# Side-chain swaps in a nanobody against a DUF1819 protein

The starting design was a nanobody with no reliably predicted position on its target, a DUF1819 domain-containing protein from Gammaproteobacteria. Its residues therefore had no assignable contacts. All structures and outcomes here were computed, with binding judged at the predicted interface rather than measured.

Target sequence: MNPAKQYLGDIIGGGIMLRESRLIAELLLSEPDVETWSQKIKNENMLQKTSVHSAKRFASTIKKRLEPMGKEFLADFIEADDIYATQLLLIAIMLNSPVVADFMKTELADAHRLCREKLDSHCWMEFYEQRSRVIPELTEYSESSIKKMGNNVIKVLADTQYLESGRSKILQTVFVQPETLAWVKKLEKPELIEALQIGR

Starting design: EVQLVESGGGLVQPGRSLTLSCAASGFTFNISAMGWYRQAPGKQRELVAAINNQDTEYIDSVRGRFTISRDNAKNSIYLQMNSLRPEDTALYYCAREDFDWTTGRFLAYWGQGTQVTVSS

The two are predicted to dock like this:
Amino acid sequence: MNPAKQYLGDIIGGGIMLRESRLIAELLLSEPDVETWSQKIKNENMLQKTSVHSAKRFASTIKKRLEPMGKEFLADFIEADDIYATQLLLIAIMLNSPVVADFMKTELADAHRLCREKLDSHCWMEFYEQRSRVIPELTEYSESSIKKMGNNVIKVLADTQYLESGRSKILQTVFVQPETLAWVKKLEKPELIEALQIGR
Amino acid sequence: EVQLVESGGGLVQPGRSLTLSCAASGFTFNISAMGWYRQAPGKQRELVAAINNQDTEYIDSVRGRFTISRDNAKNSIYLQMNSLRPEDTALYYCAREDFDWTTGRFLAYWGQGTQVTVSS
């Protein structure tokens, strides 16, 4: 219904969160009931956060990204090394938050095509304004929320090695593993392949 | 081939309830956004409720009365319609929504629809 909410997904909830995502994936694969979920997240503090509110936010964001992917995906993710796991998590993030794939295929691709060293510091805010002309509901978010989402997009790109770091924003080329590309095809989302292979 | 089959419509009195069902096939259901739309005679088709993963959205006129739900094991979505009013009379469509970020538009695949008629 709200095209902005579907476009942005849960990107405001955080970046890649690899450590927490591994823990949540194991919990999800065990098929917990509501009481077991609450016990693990709140009482046992399995994510090791400083507050119950923070633990619940991380867990909720990660659950929304991973649970729809299904048991086979979660099993591969749990068994994956950090490089493969990070790329699988990027698939889940792009499906939850199409804005990430869109940013990669436009802004990141343009920077590579023009042989730029790094992303411009205003790139996200300009991108968001441009997309607001196509998706008017994007204007309903506060400036602080828009900036937080941008920081999380940049953090995702840094954690997945498309940028050297969130601070430097230096462009890098990523070798996407064949197993990662196979998952995109299995999920019937070949349009994500272009985003994953940016810079090649 | 995408197929969406709606069921559960009928003639009911105001204040009563109905549950609509939609069985889906031909696509990866778990990762697809789904929704219910309706079209009253002489009006444009409008979104009623949408579900993305476990997040739900409703138009204001049905909020608190209608509940969308999804069962990934059965590749199905449901619309529980309570406290039905004559203005809810419409042909109800199940839809799969794909977001096309190139155009900024949703592409929808529709079922045939199921008629809901609320009259005394």

Numbering is sequential along each chain, not by an antibody scheme. Every swap was in the binder's recognition loops, CDR1 to CDR3.

## Aspartate 55 to asparagine

This swap removed a negative charge from CDR2 while keeping the side chain's shape. Relative to the running best, the starting design, it was predicted to bind worse. The binder's position remained uncertain, so no contact explained the loss.

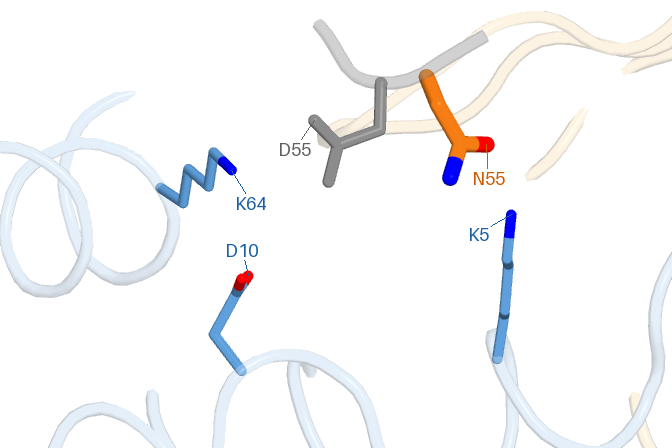
Aspartate 55 to asparagine, with the old side chain gray, the new one orange, and target Lys5, Asp10 and Lys64 blue. The close-ups each come from a single predicted structure, whose polar contacts are dashed; the text goes by what most predictions agree on, which may be fewer bonds.

## Glycine 104 to proline

Flexible Gly104 in CDR3 became a residue whose ring restricts the backbone. In this model, the swap appeared to leave the binder worse at binding the target. No dependable placement emerged to show why.

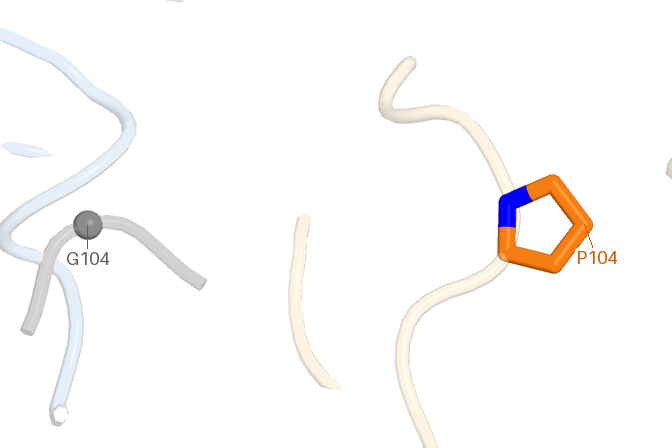
Glycine 104 to proline, with the old binder overlaid on the new pose and no target residue close enough to draw.

## Alanine 50 to tryptophan

A methyl group in CDR2 gave way to a bulky aromatic side chain. The swap weakened predicted binding. Crowding was conceivable, but there were no trustworthy contacts to support that idea.

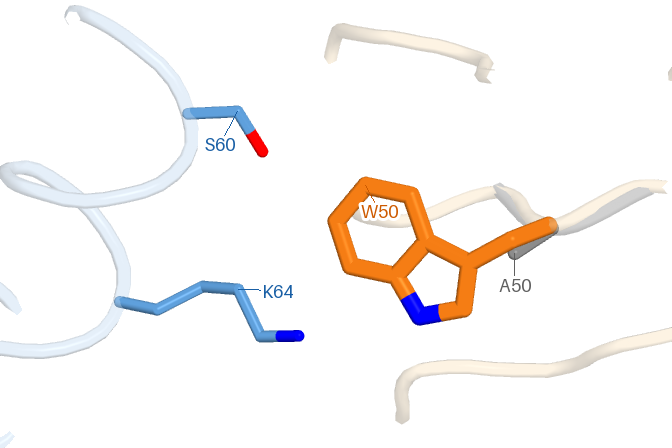
Alanine 50 to tryptophan near target Ser60 and Lys64, with the old binder overlaid on the new pose.

## Threonine 28 to valine, alanine 50 to threonine, phenylalanine 99 to lysine, phenylalanine 106 to asparagine

CDR1 lost a hydroxyl, CDR2 gained one, and two CDR3 aromatics became charged or polar. Relative to the running best, this design was expected to bind worse. It found no clear site, and no single swap could be blamed.

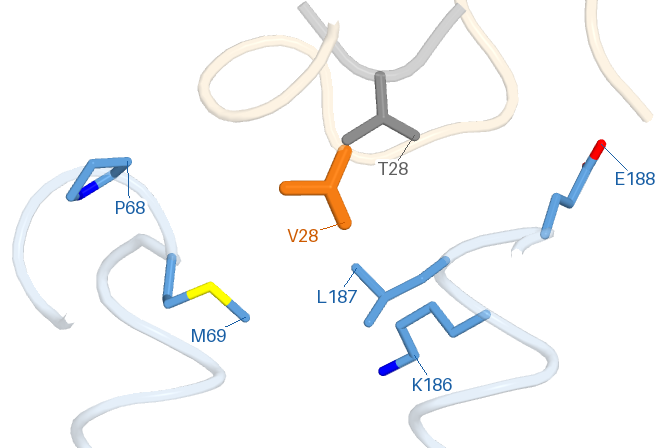
Threonine 28 to valine, with target Pro68, Met69, Lys186, Leu187 and Glu188.

## Aspartate 55 to glutamine

Here the CDR2 acid became a longer, neutral amide. In the model, this left the binder worse at binding. As with asparagine, the structure was too uncertain to supply a reason.

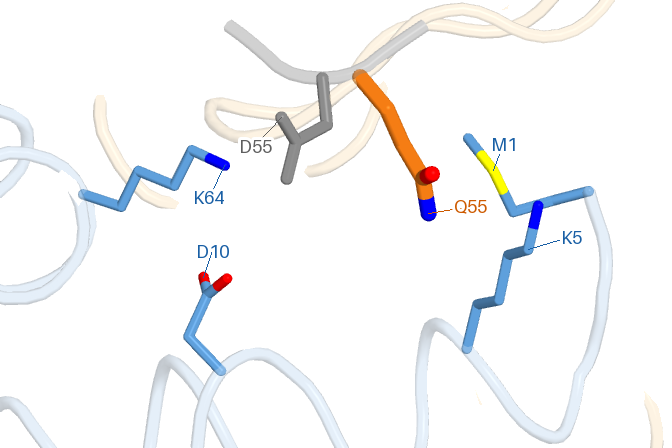
Aspartate 55 to glutamine, with target Met1, Lys5, Asp10 and Lys64.

## Alanine 50 to valine, tryptophan 101 to valine, threonine 103 to glutamate, phenylalanine 106 to tyrosine

CDR2 gained some bulk, while CDR3 lost its largest side chain and acquired an acid and a phenol. Together the swaps weakened computed binding. How the binder met the target stayed unresolved.

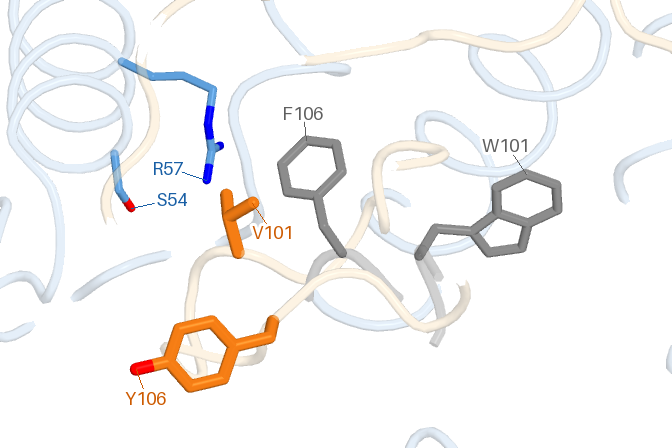
Tryptophan 101 to valine and phenylalanine 106 to tyrosine near target Ser54 and Arg57, with the old binder overlaid on the new pose.

## Threonine 103 to glutamine

A short, branched CDR3 side chain became longer while staying polar. Relative to the running best, the design was predicted to bind worse, for no identifiable structural reason.

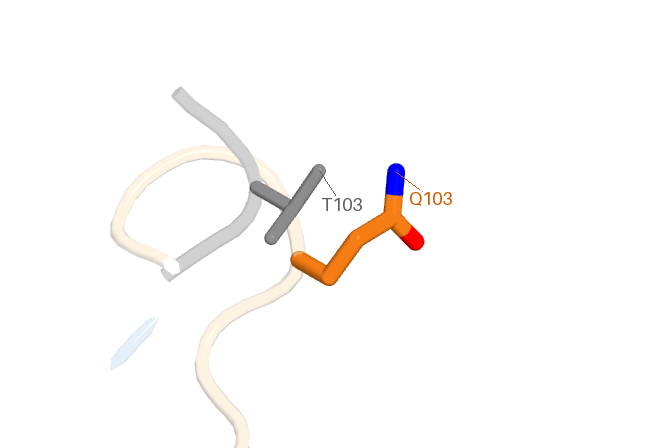
Threonine 103 to glutamine, with no target residue near enough to show.

## Tyrosine 58 to phenylalanine, phenylalanine 99 to arginine, tryptophan 101 to glutamate, phenylalanine 106 to tyrosine

These swaps removed a hydroxyl from CDR2, added one to CDR3, and replaced two CDR3 aromatics with charged residues. The modelled binder appeared worse at binding. Losing aromatic surface may have mattered, though no settled pose backed that up.

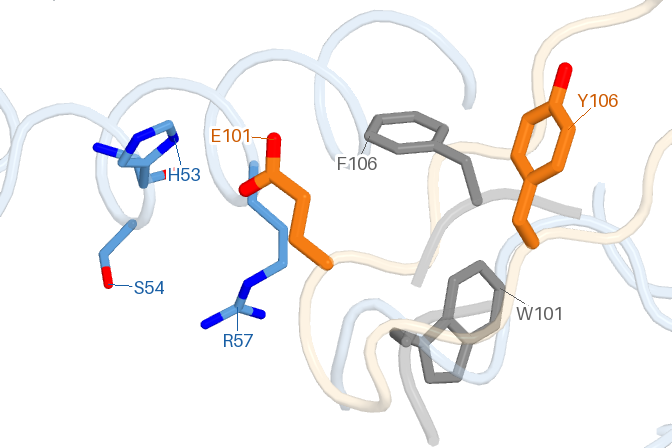
Tryptophan 101 to glutamate and phenylalanine 106 to tyrosine near target His53, Ser54 and Arg57, with the old binder overlaid on the new pose.

## Glutamate 57 to valine, tyrosine 58 to tryptophan, isoleucine 59 to phenylalanine, tryptophan 101 to isoleucine

A stretch of CDR2 became more hydrophobic, and CDR3 traded an aromatic for a branched aliphatic residue. The combination weakened predicted binding. Placement remained doubtful, and the individual effects could not be separated.

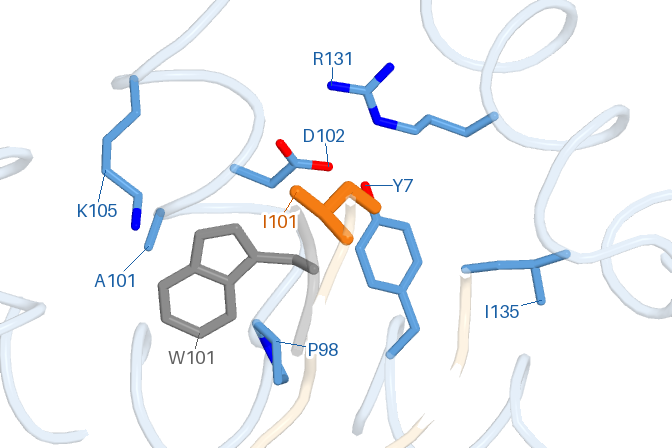
Tryptophan 101 to isoleucine, with target residues including Tyr7, Pro98, Asp102 and Lys105.

## Asparagine 30 to phenylalanine, asparagine 53 to leucine, phenylalanine 99 to isoleucine, glycine 104 to phenylalanine

This design put new hydrophobic side chains into all three loops. Relative to the running best, it was expected to bind worse. The extra greasy surface did not give it a definite site.

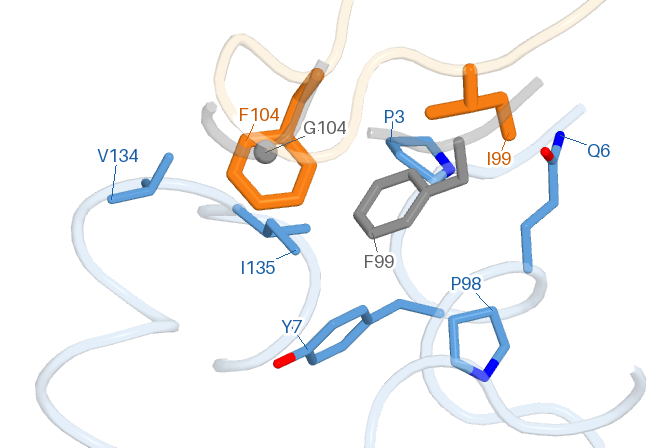
Glycine 104 to phenylalanine and phenylalanine 99 to isoleucine, with target Pro3, Gln6, Tyr7, Pro98, Val134 and Ile135.

## Phenylalanine 99 to methionine

A CDR3 ring became a flexible, sulfur-containing chain. In this model, the binder appeared no better or worse at binding, and the swap was not kept. Methionine may have preserved enough hydrophobic character, although its contacts were unknown.

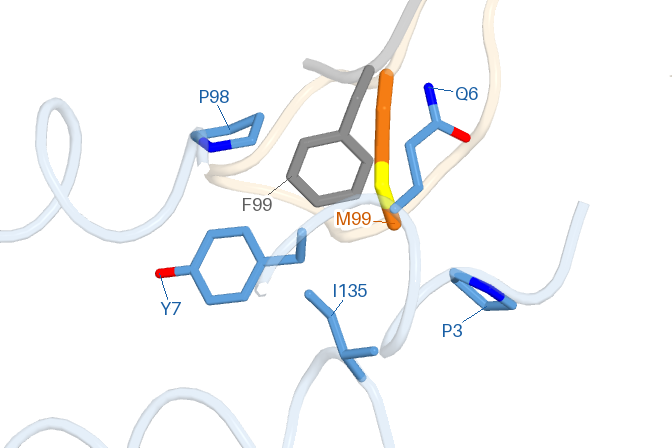
Phenylalanine 99 to methionine, with target Pro3, Gln6, Tyr7, Pro98 and Ile135.

## Glutamate 57 to tyrosine

An acid in CDR2 became a neutral aromatic. The swap weakened computed binding. The negative charge may have been useful, but the uncertain pose identified no partner for it.

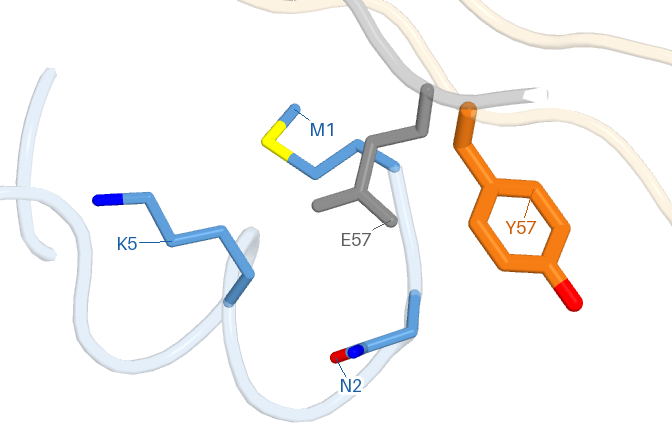
Glutamate 57 to tyrosine, with target Met1, Asn2 and Lys5.

## Threonine 56 to tyrosine

The neighboring CDR2 position kept a hydroxyl but grew much larger. Relative to the running best, still the starting design, this was predicted to bind worse. No reliable contacts accounted for it.

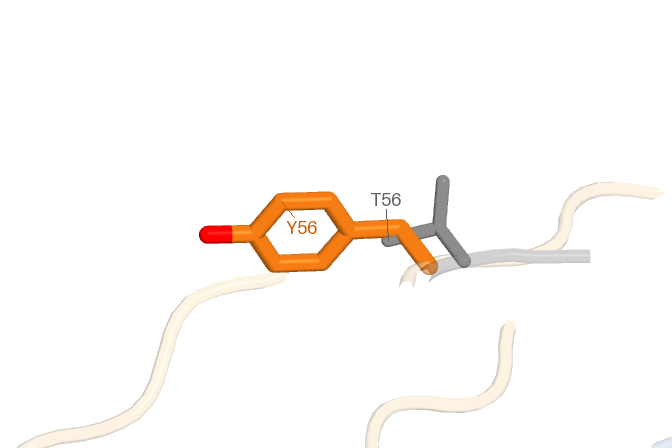
Threonine 56 to tyrosine, with no target residue within drawing range.

## Asparagine 30 to serine, asparagine 52 to tyrosine, glutamate 57 to aspartate, tryptophan 101 to tyrosine

CDR1 received a smaller polar residue, CDR2 an aromatic and a shorter acid, and CDR3 a smaller aromatic. None of the old residues had known partners. In this model, the swaps appeared to leave the binder better at binding, and all four were carried forward as the running best.

The binder now had a definite position. Its Ser30 hydrogen-bonded to the backbone of target Pro68, its Tyr52 rested against target Gln6, and its Asp57 grazed target Met1. Binder Tyr101 lay against target Tyr7, Pro98 and Asp102 and hydrogen-bonded to target Lys105. Tyrosine's ring and hydroxyl plausibly suited that partly nonpolar, partly charged patch, but the credit belonged to the set.

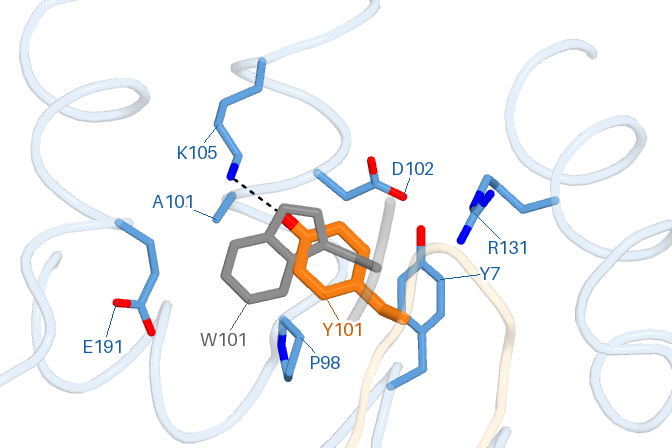
Tryptophan 101 to tyrosine, with target residues including Tyr7, Pro98, Asp102 and Lys105.

## Aspartate 55 to asparagine, revisited

In the running best, Asp55 of CDR2 only brushed target Lys5 and Lys64. Swapping it for asparagine strengthened predicted binding, and this design became the running best.

Asn55 made no persistent target contact. Elsewhere, binder Thr28 lost its packing against target Leu187, and binder Asn53 lost a hydrogen bond to the backbone of target Lys64. These contacts did not explain the gain. Since the same swap had been unfavorable in the starting design, its effect apparently depended on the surrounding sequence.

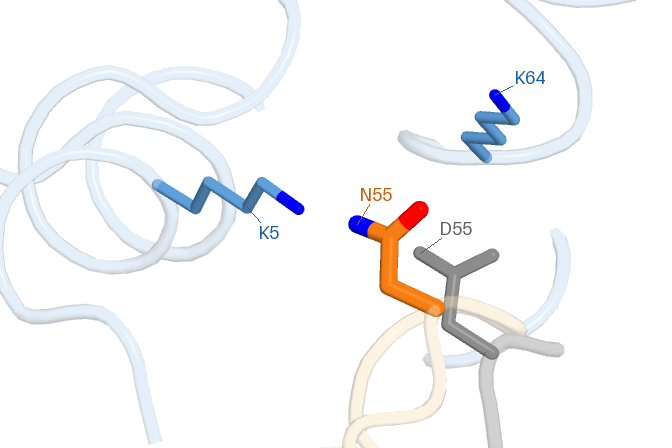
Aspartate 55 to asparagine, with target Lys5 and Lys64.

## Glycine 104 to proline, revisited

Gly104 of CDR3 now made glancing contact with target Pro3, Val134 and Ile135. Relative to the running best, the proline design was predicted to bind better, and the swap was kept.

Pro104 sat against target Arg131. Binder Thr28 regained its packing with target Leu187, binder Ile31 met target Leu95, and binder Asp98 formed a salt bridge with target Lys189. In exchange, binder Phe99 left target Pro3 and Gln6, and binder Tyr101 left target Tyr7. Proline may have favored a loop shape that reseated the binder, one that was useful only with the intervening swaps in place.

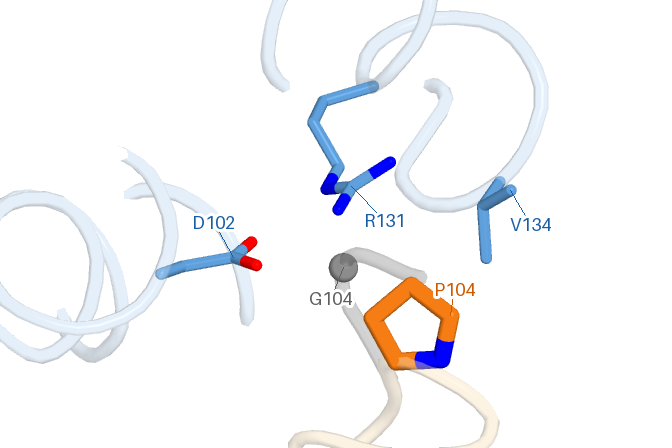
Glycine 104 to proline near target Asp102, Arg131 and Val134, with the old binder overlaid on the new pose.

## The overall best design

The best design combined Ser30, Tyr52, Asn55, Asp57, Tyr101 and Pro104. It was predicted to bind far better than the start, with a confidently modelled interface on a mostly helical surface.

Final design: EVQLVESGGGLVQPGRSLTLSCAASGFTFSISAMGWYRQAPGKQRELVAAIYNQNTDYIDSVRGRFTISRDNAKNSIYLQMNSLRPEDTALYYCAREDFDYTTPRFLAYWGQGTQVTVSS

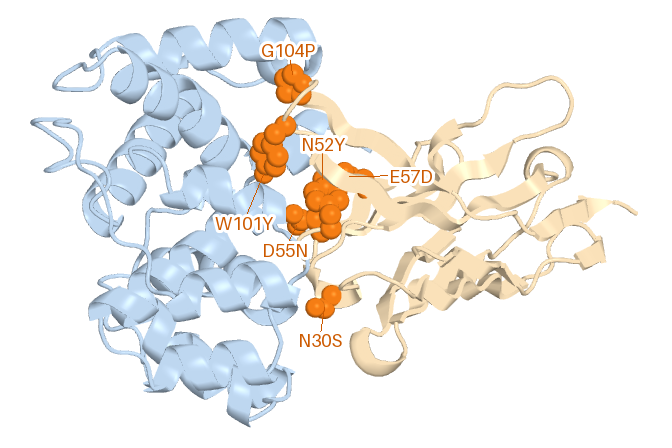
The whole final complex, with the target pale blue, the binder pale orange, and side chains that differ from the start as orange spheres.

## What this target wants from a binder

The predictions favored ring-shaped side chains in CDR3. In the final model, binder Tyr101 covered target Pro98, Ala101, Asp102, Lys105, Glu191 and Leu192. Binder Phe99 met target Tyr7, Pro98 and Asp102, binder Phe106 met target Pro3, Gln6 and Tyr7, and binder Pro104 leaned on target Arg131.

Packing continued outside that loop. Binder Ile31 nestled among target Pro68, Met69, Leu95, Leu187 and Lys189. Binder Tyr52 lay along target Lys5 and Gln6, while the binder's Ala50 and framework Leu47 touched target Met1.

The favored design also paired acids with lysines: binder Asp57 with target Lys5, and binder Asp98 with target Lys189. Neutral polar residues supplied hydrogen bonds. Binder Thr28, Ser30 and Asn53 reached the target backbone at Leu187, Pro68 and Asn96 respectively, and binder Thr28 and Gln54 bonded to target Glu188 and Glu67.

In the starting design, the predictions disfavored tryptophan at binder position 50, tyrosine at 56 or 57, and glutamine at 55 or 103. They also disfavored every combination that removed an aromatic from 99 or 101, though methionine alone at 99 was tolerated. Asn55 and Pro104 were favored only once the binder had a defined pose, so a swap rejected on a poorly placed binder can be worth another try.